Fitting an antibody to a DUF2795 protein

How can an antibody grip a surface where greasy side chains sit next to small polar ones? Burying the greasy groups is generally favorable, but polar groups covered along with them need partners to replace water. That is the problem on this DUF2795 domain-containing protein from an Armatimonadota bacterium.

The target sequence is: MGGGFGAFLAHSNIVNFIKDVDFPCSKQDLINHAEDHNAPQKIIEALEKLPDKEYTSIADVTENMVKSKV

The starting antibody Fv is: VH: EVQLVESGGGLVQPGGSLRLSCAASGFTISDSAIHWVRQAPGKGLEWVAYILTAADLIYYADSVKGRFTISADTSKNTAYLQMNSLRAEDTAVYYCARSSEETGGFALAYWGQGTLVTVSS VL: DIQMTQSPSSLSASVGDRVTITCRASQSINNLLAWYQQKPGKAPKLLIYSATSLQSGVPSRFSGSRSGTDFTLTISSLQPEDFATYYCQQILIFPYTFGQGTKVEIK

Predicted starting complex, target first:
């Protein structure tokens, strides 16, 4: 199981930096939130790979991490 | 062959300190996440701490924040759990475990044998 | 924190029985759930990851399934060596919480 995000990052590493964001939100809202919480650059790079859509929950984000492994 | 070997457990009084070691072989510790998981006698599993050195990521359970520190020395291929201000409820077998993308889908595919910490007067 | 509720806390079954253990997450965790087996005095052993994927070296009588936030570990034909305690664990959000465990006893 390799996500499309970071060679050694689990989804939980990425989720940790966005779990308190207000939903619904955009991809840029996720990135801004992660940056405000001092996410390492590898986390930001992984979030950049998400589709541009409205996200409704952490579960929605992680489903789209799987779909974006391409 | 991947192996994890814990050491450093023992008997300590409340308020005391211990340092646990998790010596890794068969993989480079910086390439994987190392977890500490504990189990009080007769009880279930409790996740305690996490380190992924390659990404500078460290996490703790609320029950140990401020008292425990996880670290790694990559030159010795060893992770550590420094436990300070120990309490009776910290009495448990402490396991170290490895997760990686390549085995078990980031679940805990490899475990050490555990080391017992007893906090008692 | 995400709570993981296992049921039953214990069960007794005969060799050859089909055994099911359930675990419910307090919120969606997608498929980010693992199952572990632990025998007395031993470290846990990973059985199932990603809710349904069988870990290498685990007998095919073990399987996992998911329906929403409900997860099931099934042993299709219980063997004497399956006498153990089973734990689920979510790995979506730190802290990586475990269920309280299910002890399987053989009649």
């Amino acid at each position: 199981m390799g996500g499309g995000f970071g060679a050694f990052l689990a989804h939980s590493n990425i989720v940790n930096f966005i779990k308190d964001v207000d939903f619904p939100c955009s991809k840029q809202d996720l990135i801004n939130h992660a940056e405000d919480h001092n996410a390492p650059q590898k986390i930001i790079e992984a979030l950049e790979k998400l589709p541009d859509k409205e996200y409704t929950s952490i579960a929605d984000v992680t489903e789209n991490m799987v779909k974006s492994k391409v | 062959e991947v192996q994890l070997v814990e050491s450093g457990g023992g008997l300590v009084q409340p308020g005391g300190s211990l340092r646990l070691s998790c010596a890794a072989s068969g993989f480079t510790i910086s390439d994987s996440a190392i977890h500490w998981v504990r189990q009080a006698p007769g009880k279930g599993l409790e996740w305690v701490a996490y380190i992924l050195t390659a990404a500078d990521l460290i996490y703790y359970a609320d029950s140990v924040k401020g008292r425990f520190t996880i670290s790694a020395d990559t030159s010795k291929n060893t992770a550590y759990l420094q436990m300070n201000s120990l309490r009776a409820e910290d009495t448990a077998v402490y396991y170290c475990a490895r997760s990686s993308e390549e085995t078990g889908g980031f679940a805990l595919a490899y475990w050490g044998q555990g080391t017992l910490v007893t906090v008692s007067s | 924190d995400i709570q993981m509720t296992q049921s039953p806390s214990s069960l007794s079954a005969s060799v050859g029985d089909r055994v099911t253990i359930t675990c419910r997450a307090s919120q969606s965790i997608n498929n980010l759930l693992a199952w572990y087996q632990q025998k007395p005095g031993k470290a846990p052993k990973l059985l199932i990851y990603s809710a349904t994927s069988l870990q290498s070296g685990v007998p095919s009588r073990f399987s996992g399934s998911r329906s929403g936030t409900d997860f099931t570990l099934t042993i299709s034909s219980l063997q004497p060596e399956d006498f153990a305690t089973y734990y689920c664990q979510q790995i979506l959000i730190f802290p990586y919480t475990f269920g309280q465990g299910t002890k399987v006893e053989i009649k």

All structures and binding effects here come from prediction, not from the laboratory. H: and L: mark the antibody's heavy and light chains, each numbered sequentially, and residues without a prefix belong to the target. Each trial is compared with its parent, the best design so far.

Trial 1. Q: In CDR-H2, H:A55 grazes L9 and P40, and H:Y59 packs against N16. In CDR-L3, L:I91 grazes S12 and L:L92 rests on T62. Is H:A55L/H:Y59Q/L:I91S/L:L92V predicted to outperform the parent? A: No, it is on par, and the parent stays. H:L55 reaches F5, P40 and K42, but H:Q59 only brushes N16. The light-chain pair keep their partners, while packing on F8 and A59 is lost elsewhere. Gains and losses may cancel.

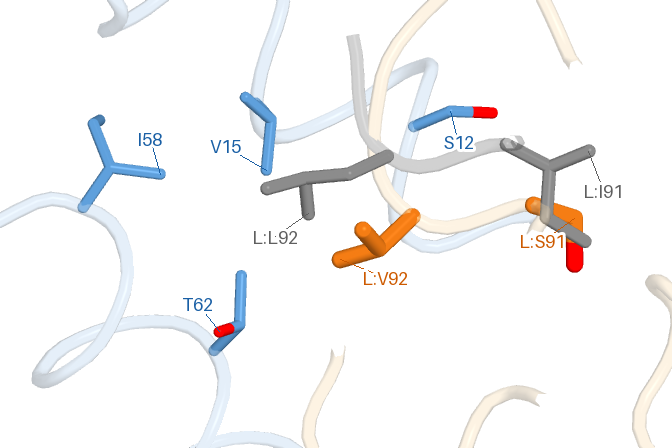
L:L92V and L:I91S near S12, V15, I58 and T62, with old side chains gray, new ones orange and target residues blue. The close-ups each come from a single predicted structure, whose polar contacts are dashed; the text goes by what most predictions agree on, which may be fewer bonds.

Trial 2. Q: H:F106 in CDR-H3 lies against F8, L9 and A10. What happens to predicted binding with H:F106Y? A: It stays put. Tyrosine keeps that packing and adds hydrogen bonds to the backbone of A7 and L9, which perhaps only repay the cost of taking its hydroxyl out of water.

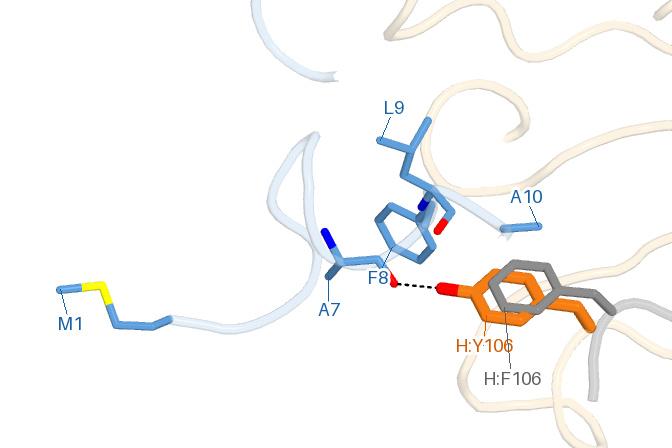
H:F106Y with M1, A7, F8, L9 and A10.

Trial 3. Q: H:A54 in CDR-H2 touches F8. Up, down or flat: how does H:A54Q affect predicted binding? A: Flat. Glutamine still touches F8, and its backbone hydrogen-bonds to K42. The longer side chain seems to offer little that alanine does not.

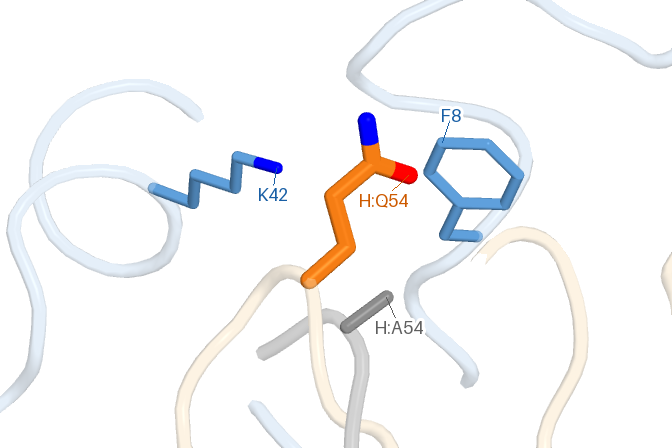
H:A54Q with F8 and K42.

Trial 4. Q: H:A33 in CDR-H1 has no steady contact with the target. True or false: H:A33F strengthens predicted binding. A: True, and this becomes the parent. The ring packs on N13 and the pose shifts. H:Y50 gains a hydrogen bond to N16, H:F106 leaves F8 for S12, and L:L92 reaches A59, while L:F94 and L:Y96 lose their hold on S12. The ring probably fills space that alanine left empty, though the whole rearrangement may contribute.

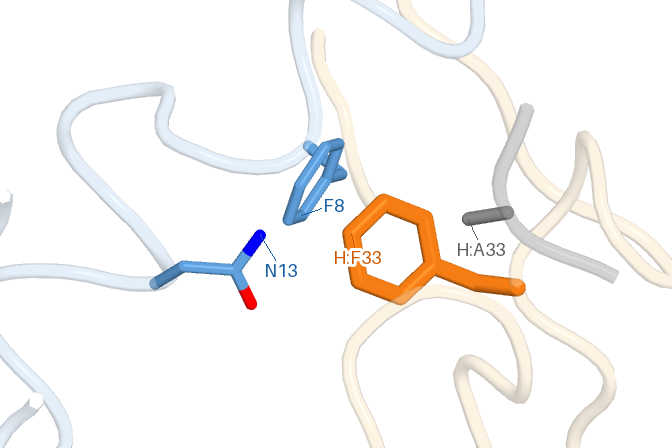
H:A33F with F8 and N13.

Trial 5. Q: H:F106 now rests on S12. Is H:F106Q predicted to outperform the parent? A: No, it does far worse. No reliable pose emerges, so contacts cannot explain the loss. In these surroundings, flexible glutamine may fail to replace the support of a rigid ring.

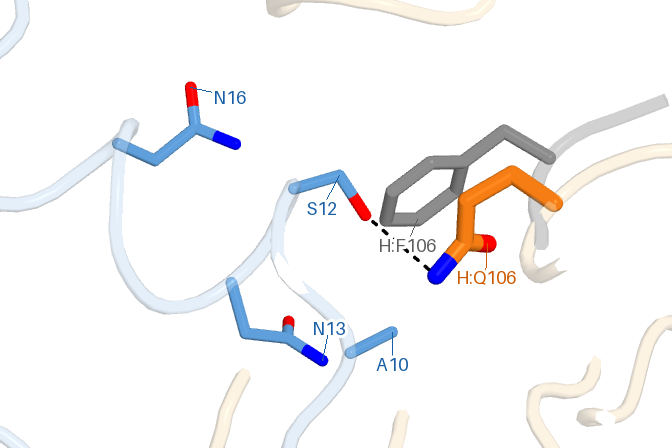
H:F106Q with A10, S12, N13 and N16.

Trial 6. Q: H:L52 in CDR-H2 packs on F8, H:A54 has no steady contact, and H:E101 in CDR-H3 skims G4, A7 and A10. L:F94 in CDR-L3 packs on N16 and K19, its backbone bonded to K19. What happens to predicted binding with H:L52R/H:A54R/H:E101D/L:F94R? A: It drops sharply, leaving no dependable pose. Arginines facing greasy F8 and positive K19 are plausible liabilities, but no substitution can be blamed individually.

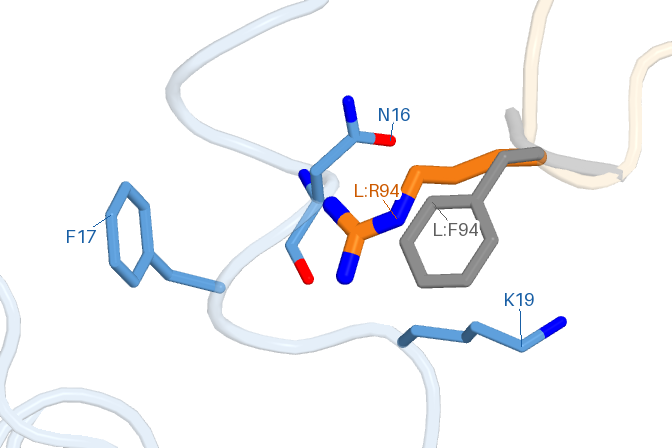
L:F94R laid onto the parent's pose, with N16, F17 and K19.

Trial 7. Q: H:D31 in CDR-H1 grazes G4, H:A54 lacks a steady partner, and L:L32 in CDR-L1 grazes T62. L:I93 in CDR-L3 nestles among V15, N16, K19 and I58. Up, down or flat for predicted binding with H:D31L/H:A54F/L:L32E/L:I93K? A: Far down, and the placement becomes uncertain. Lysine seems a poor match for V15, I58 and the like-charged K19, although the other substitutions could also be responsible.

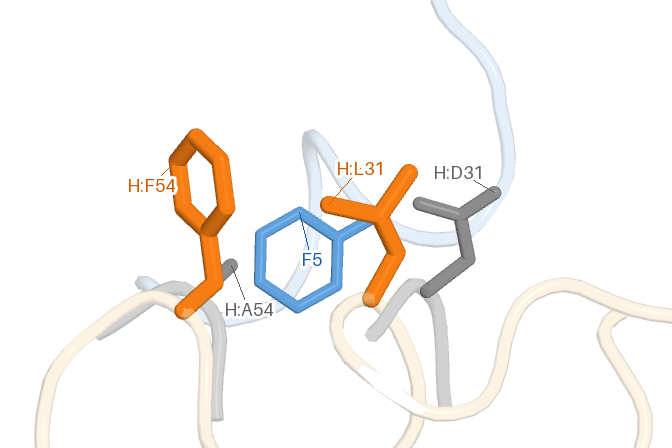
H:A54F and H:D31L laid onto the parent's pose, with F5.

Trial 8. Q: H:D31 makes only that light contact with G4. True or false: H:D31S strengthens predicted binding. A: False; it is essentially unchanged. Serine finds no steady partner, and the pose shifts, trading contacts at N13 and F17 for others at L9. The acidic group appears dispensable.

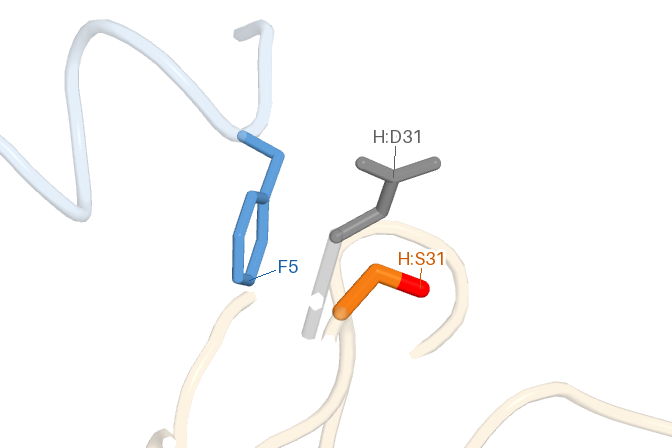
H:D31S with F5.

Trial 9. Q: H:L52 packs against F8. Is H:L52F predicted to outperform the parent? A: No, it underperforms. The ring still meets F8, but the H:Y50 hydrogen bond to N16 disappears, along with packing of L:L92 on A59 and L:I93 on N16. The extra bulk may keep the rest of the interface from seating properly.

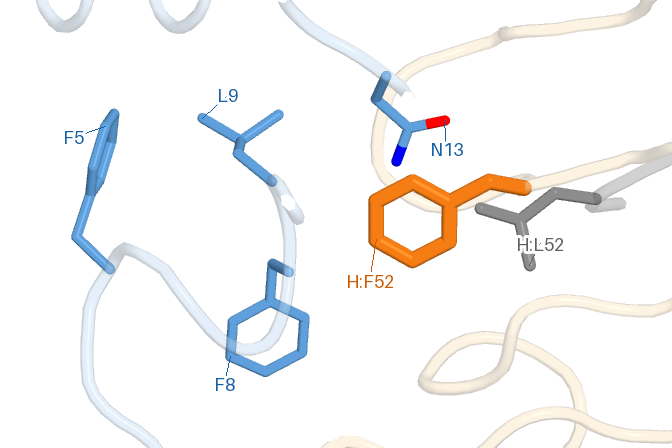
H:L52F with F5, F8, L9 and N13.

Trial 10. Q: H:S32 in CDR-H1 and H:T103 in CDR-H3 have no steady contacts. H:F106 rests on S12, and L:F94 holds N16 and K19. What happens to predicted binding with H:S32N/H:T103H/H:F106Q/L:F94Y? A: It increases greatly, and all four substitutions carry forward. H:Q106 packs on S12 and hydrogen-bonds to it, a natural pairing of amide and hydroxyl. L:Y94 keeps the old contacts, while H:N32 and H:H103 have no steady ones. Since H:F106Q alone fails in trial 5, its value evidently depends on its companions, and the credit belongs to the set.

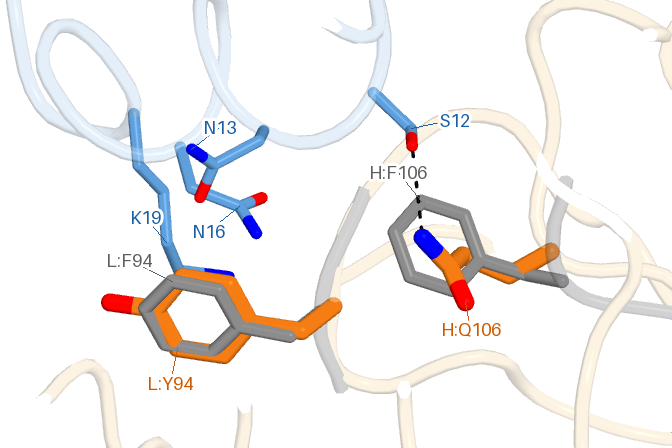
L:F94Y and H:F106Q with S12, N13, N16 and K19.

Trial 11. Q: In the new parent, H:D31 packs on G3 and G4. Up, down or flat for predicted binding with H:D31S? A: Flat, so aspartate stays. Serine merely brushes A7, suggesting that contact with these loop glycines is worth little.

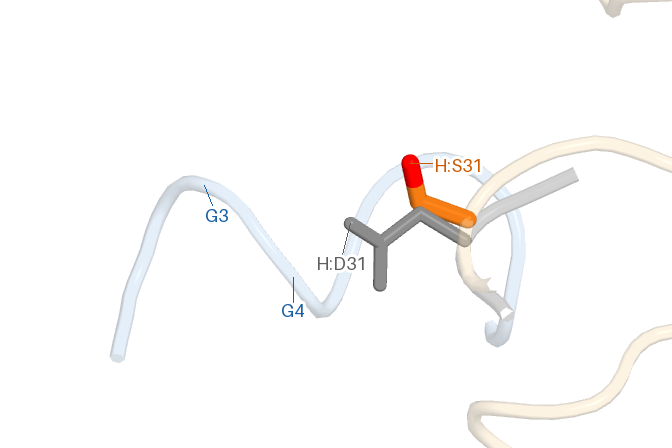
H:D31S with G3 and G4.

Trial 12. Q: H:S30 in CDR-H1 and H:I58 in CDR-H2 lack steady contacts. H:F33 packs on A7 and N13, and L:Y94 holds N16 and K19. True or false: H:S30G/H:F33A/H:I58T/L:Y94F strengthens predicted binding. A: False; it gets much weaker. The pose shifts, none of the new heavy-chain residues makes steady contact, and L:F94 retains only N16. The H:Y50 bond to N16 goes, as does a salt bridge from framework residue L:D1 to K19. Trial 4 makes the loss of H:F33 a likely contributor, but it is not isolated here.

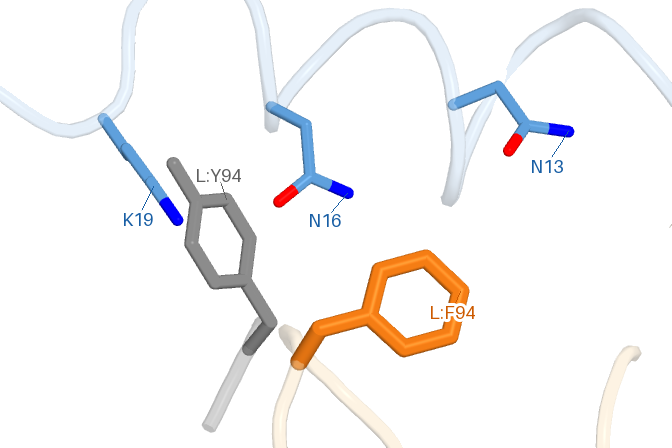
L:Y94F with N13, N16 and K19.

Trial 13. Q: H:N32 has no steady contact with the target. Is H:N32Y predicted to outperform the parent? A: No, it underperforms. Tyrosine makes no steady contact either, so the interface offers no explanation. The larger residue might disturb the loop that positions H:F33.

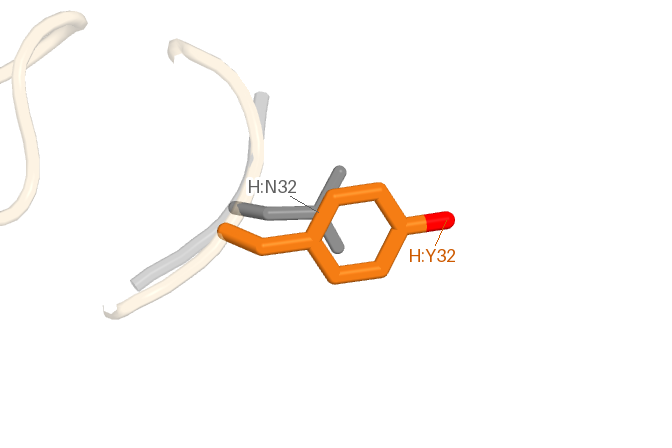
H:N32Y, with no target residue close enough to be drawn.

Trial 14. Q: H:D31 touches G3 and G4. In CDR-L3, L:L92 covers I58, A59 and T62, L:Y94 holds N16 and K19, and L:P95 grazes K19. What happens to predicted binding with H:D31S/L:L92K/L:Y94R/L:P95L? A: It falls steeply, and no trustworthy pose remains. H:D31S is neutral alone, so suspicion falls on the light chain. There the variant puts charge on a largely nonpolar patch, sets arginine beside K19 and removes a proline that may shape the loop.

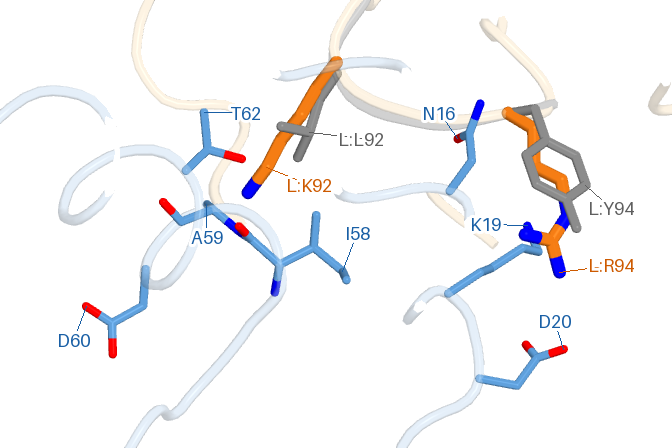
L:L92K and L:Y94R laid onto the parent's pose, with N16, K19, D20, I58, A59, D60 and T62.

Trial 15. Q: H:L52 now packs on A7. Up, down or flat for predicted binding with H:L52I? A: Up, and this becomes the parent. Isoleucine keeps A7 and adds N13. It is the same size as leucine but branches nearer the backbone, so it probably fits better without the bulk of phenylalanine.

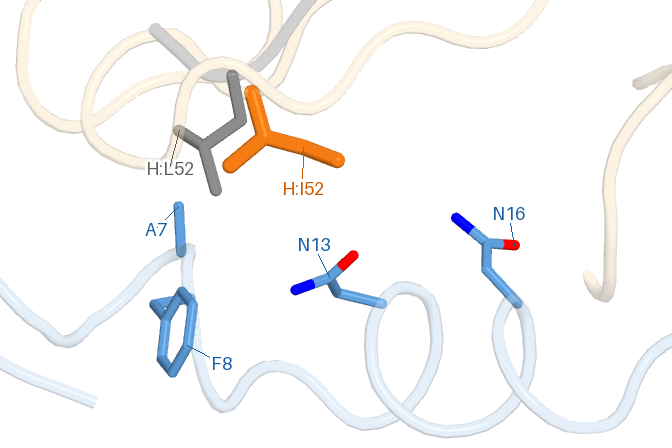
H:L52I with A7, F8, N13 and N16.

Trial 16. Q: L:P95 sits lightly against K19. True or false: L:P95Y strengthens predicted binding. A: False; it gets much weaker. Tyrosine packs on K19, but the neighboring L:Y94 loses its backbone hydrogen bond to that lysine. Proline probably holds the loop in a shape that matters more than the added contact.

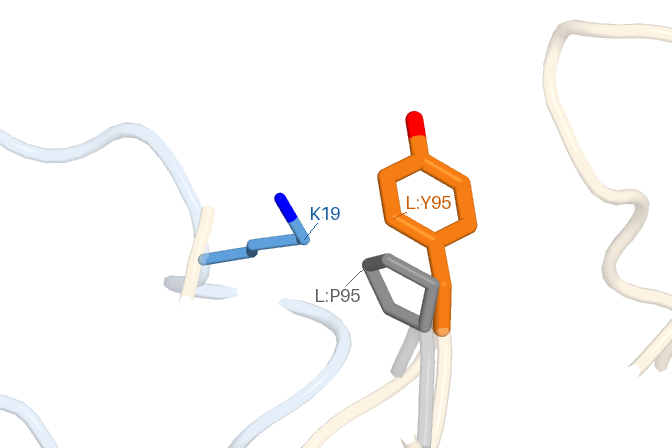
L:P95Y with K19.

The best design is the one from trial 15, carrying H:S32N/H:A33F/H:L52I/H:T103H/H:F106Q/L:F94Y. It has a confidently modelled interface and is predicted to bind far better than the start.

Its sequence is: VH: EVQLVESGGGLVQPGGSLRLSCAASGFTISDNFIHWVRQAPGKGLEWVAYIITAADLIYYADSVKGRFTISADTSKNTAYLQMNSLRAEDTAVYYCARSSEEHGGQALAYWGQGTLVTVSS VL: DIQMTQSPSSLSASVGDRVTITCRASQSINNLLAWYQQKPGKAPKLLIYSATSLQSGVPSRFSGSRSGTDFTLTISSLQPEDFATYYCQQILIYPYTFGQGTKVEIK

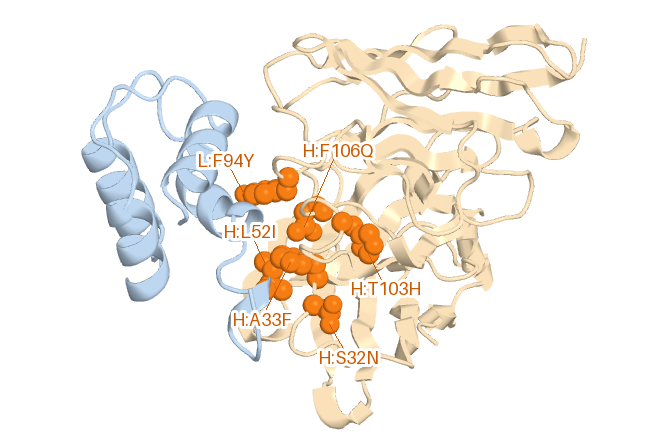
The final complex, with the target pale blue, the antibody pale orange and side chains that differ from the start as orange spheres.

So what does this target want? Around A7, A10 and N13, the predictions favor nonpolar side chains of the right shape: a ring at H:33 and a compact, branched isoleucine at H:52. H:A55 and H:L57 cover F8 and F17. The polar helix residues take hydrogen bonds, N16 from H:Y50 and S12 from H:Q106, though that glutamine is favored only together with H:N32, H:H103 and L:Y94.

On the light chain, the predictions favor aliphatic residues at L:92 and L:93 over the patch formed by V15, I58, A59 and T62, with L:N30 bonded to the backbone of A59. K19 is held by the aromatic L:Y94 and the acidic L:D1, with proline kept at L:95.

The predictions disfavor aromatic bulk at H:32 and H:52 and loss of that proline. Every variant bringing lysine or arginine into L:92 to L:94 also fares badly, though always alongside other substitutions. An added contact is no guarantee of better predicted binding, especially when it costs one that the interface already has.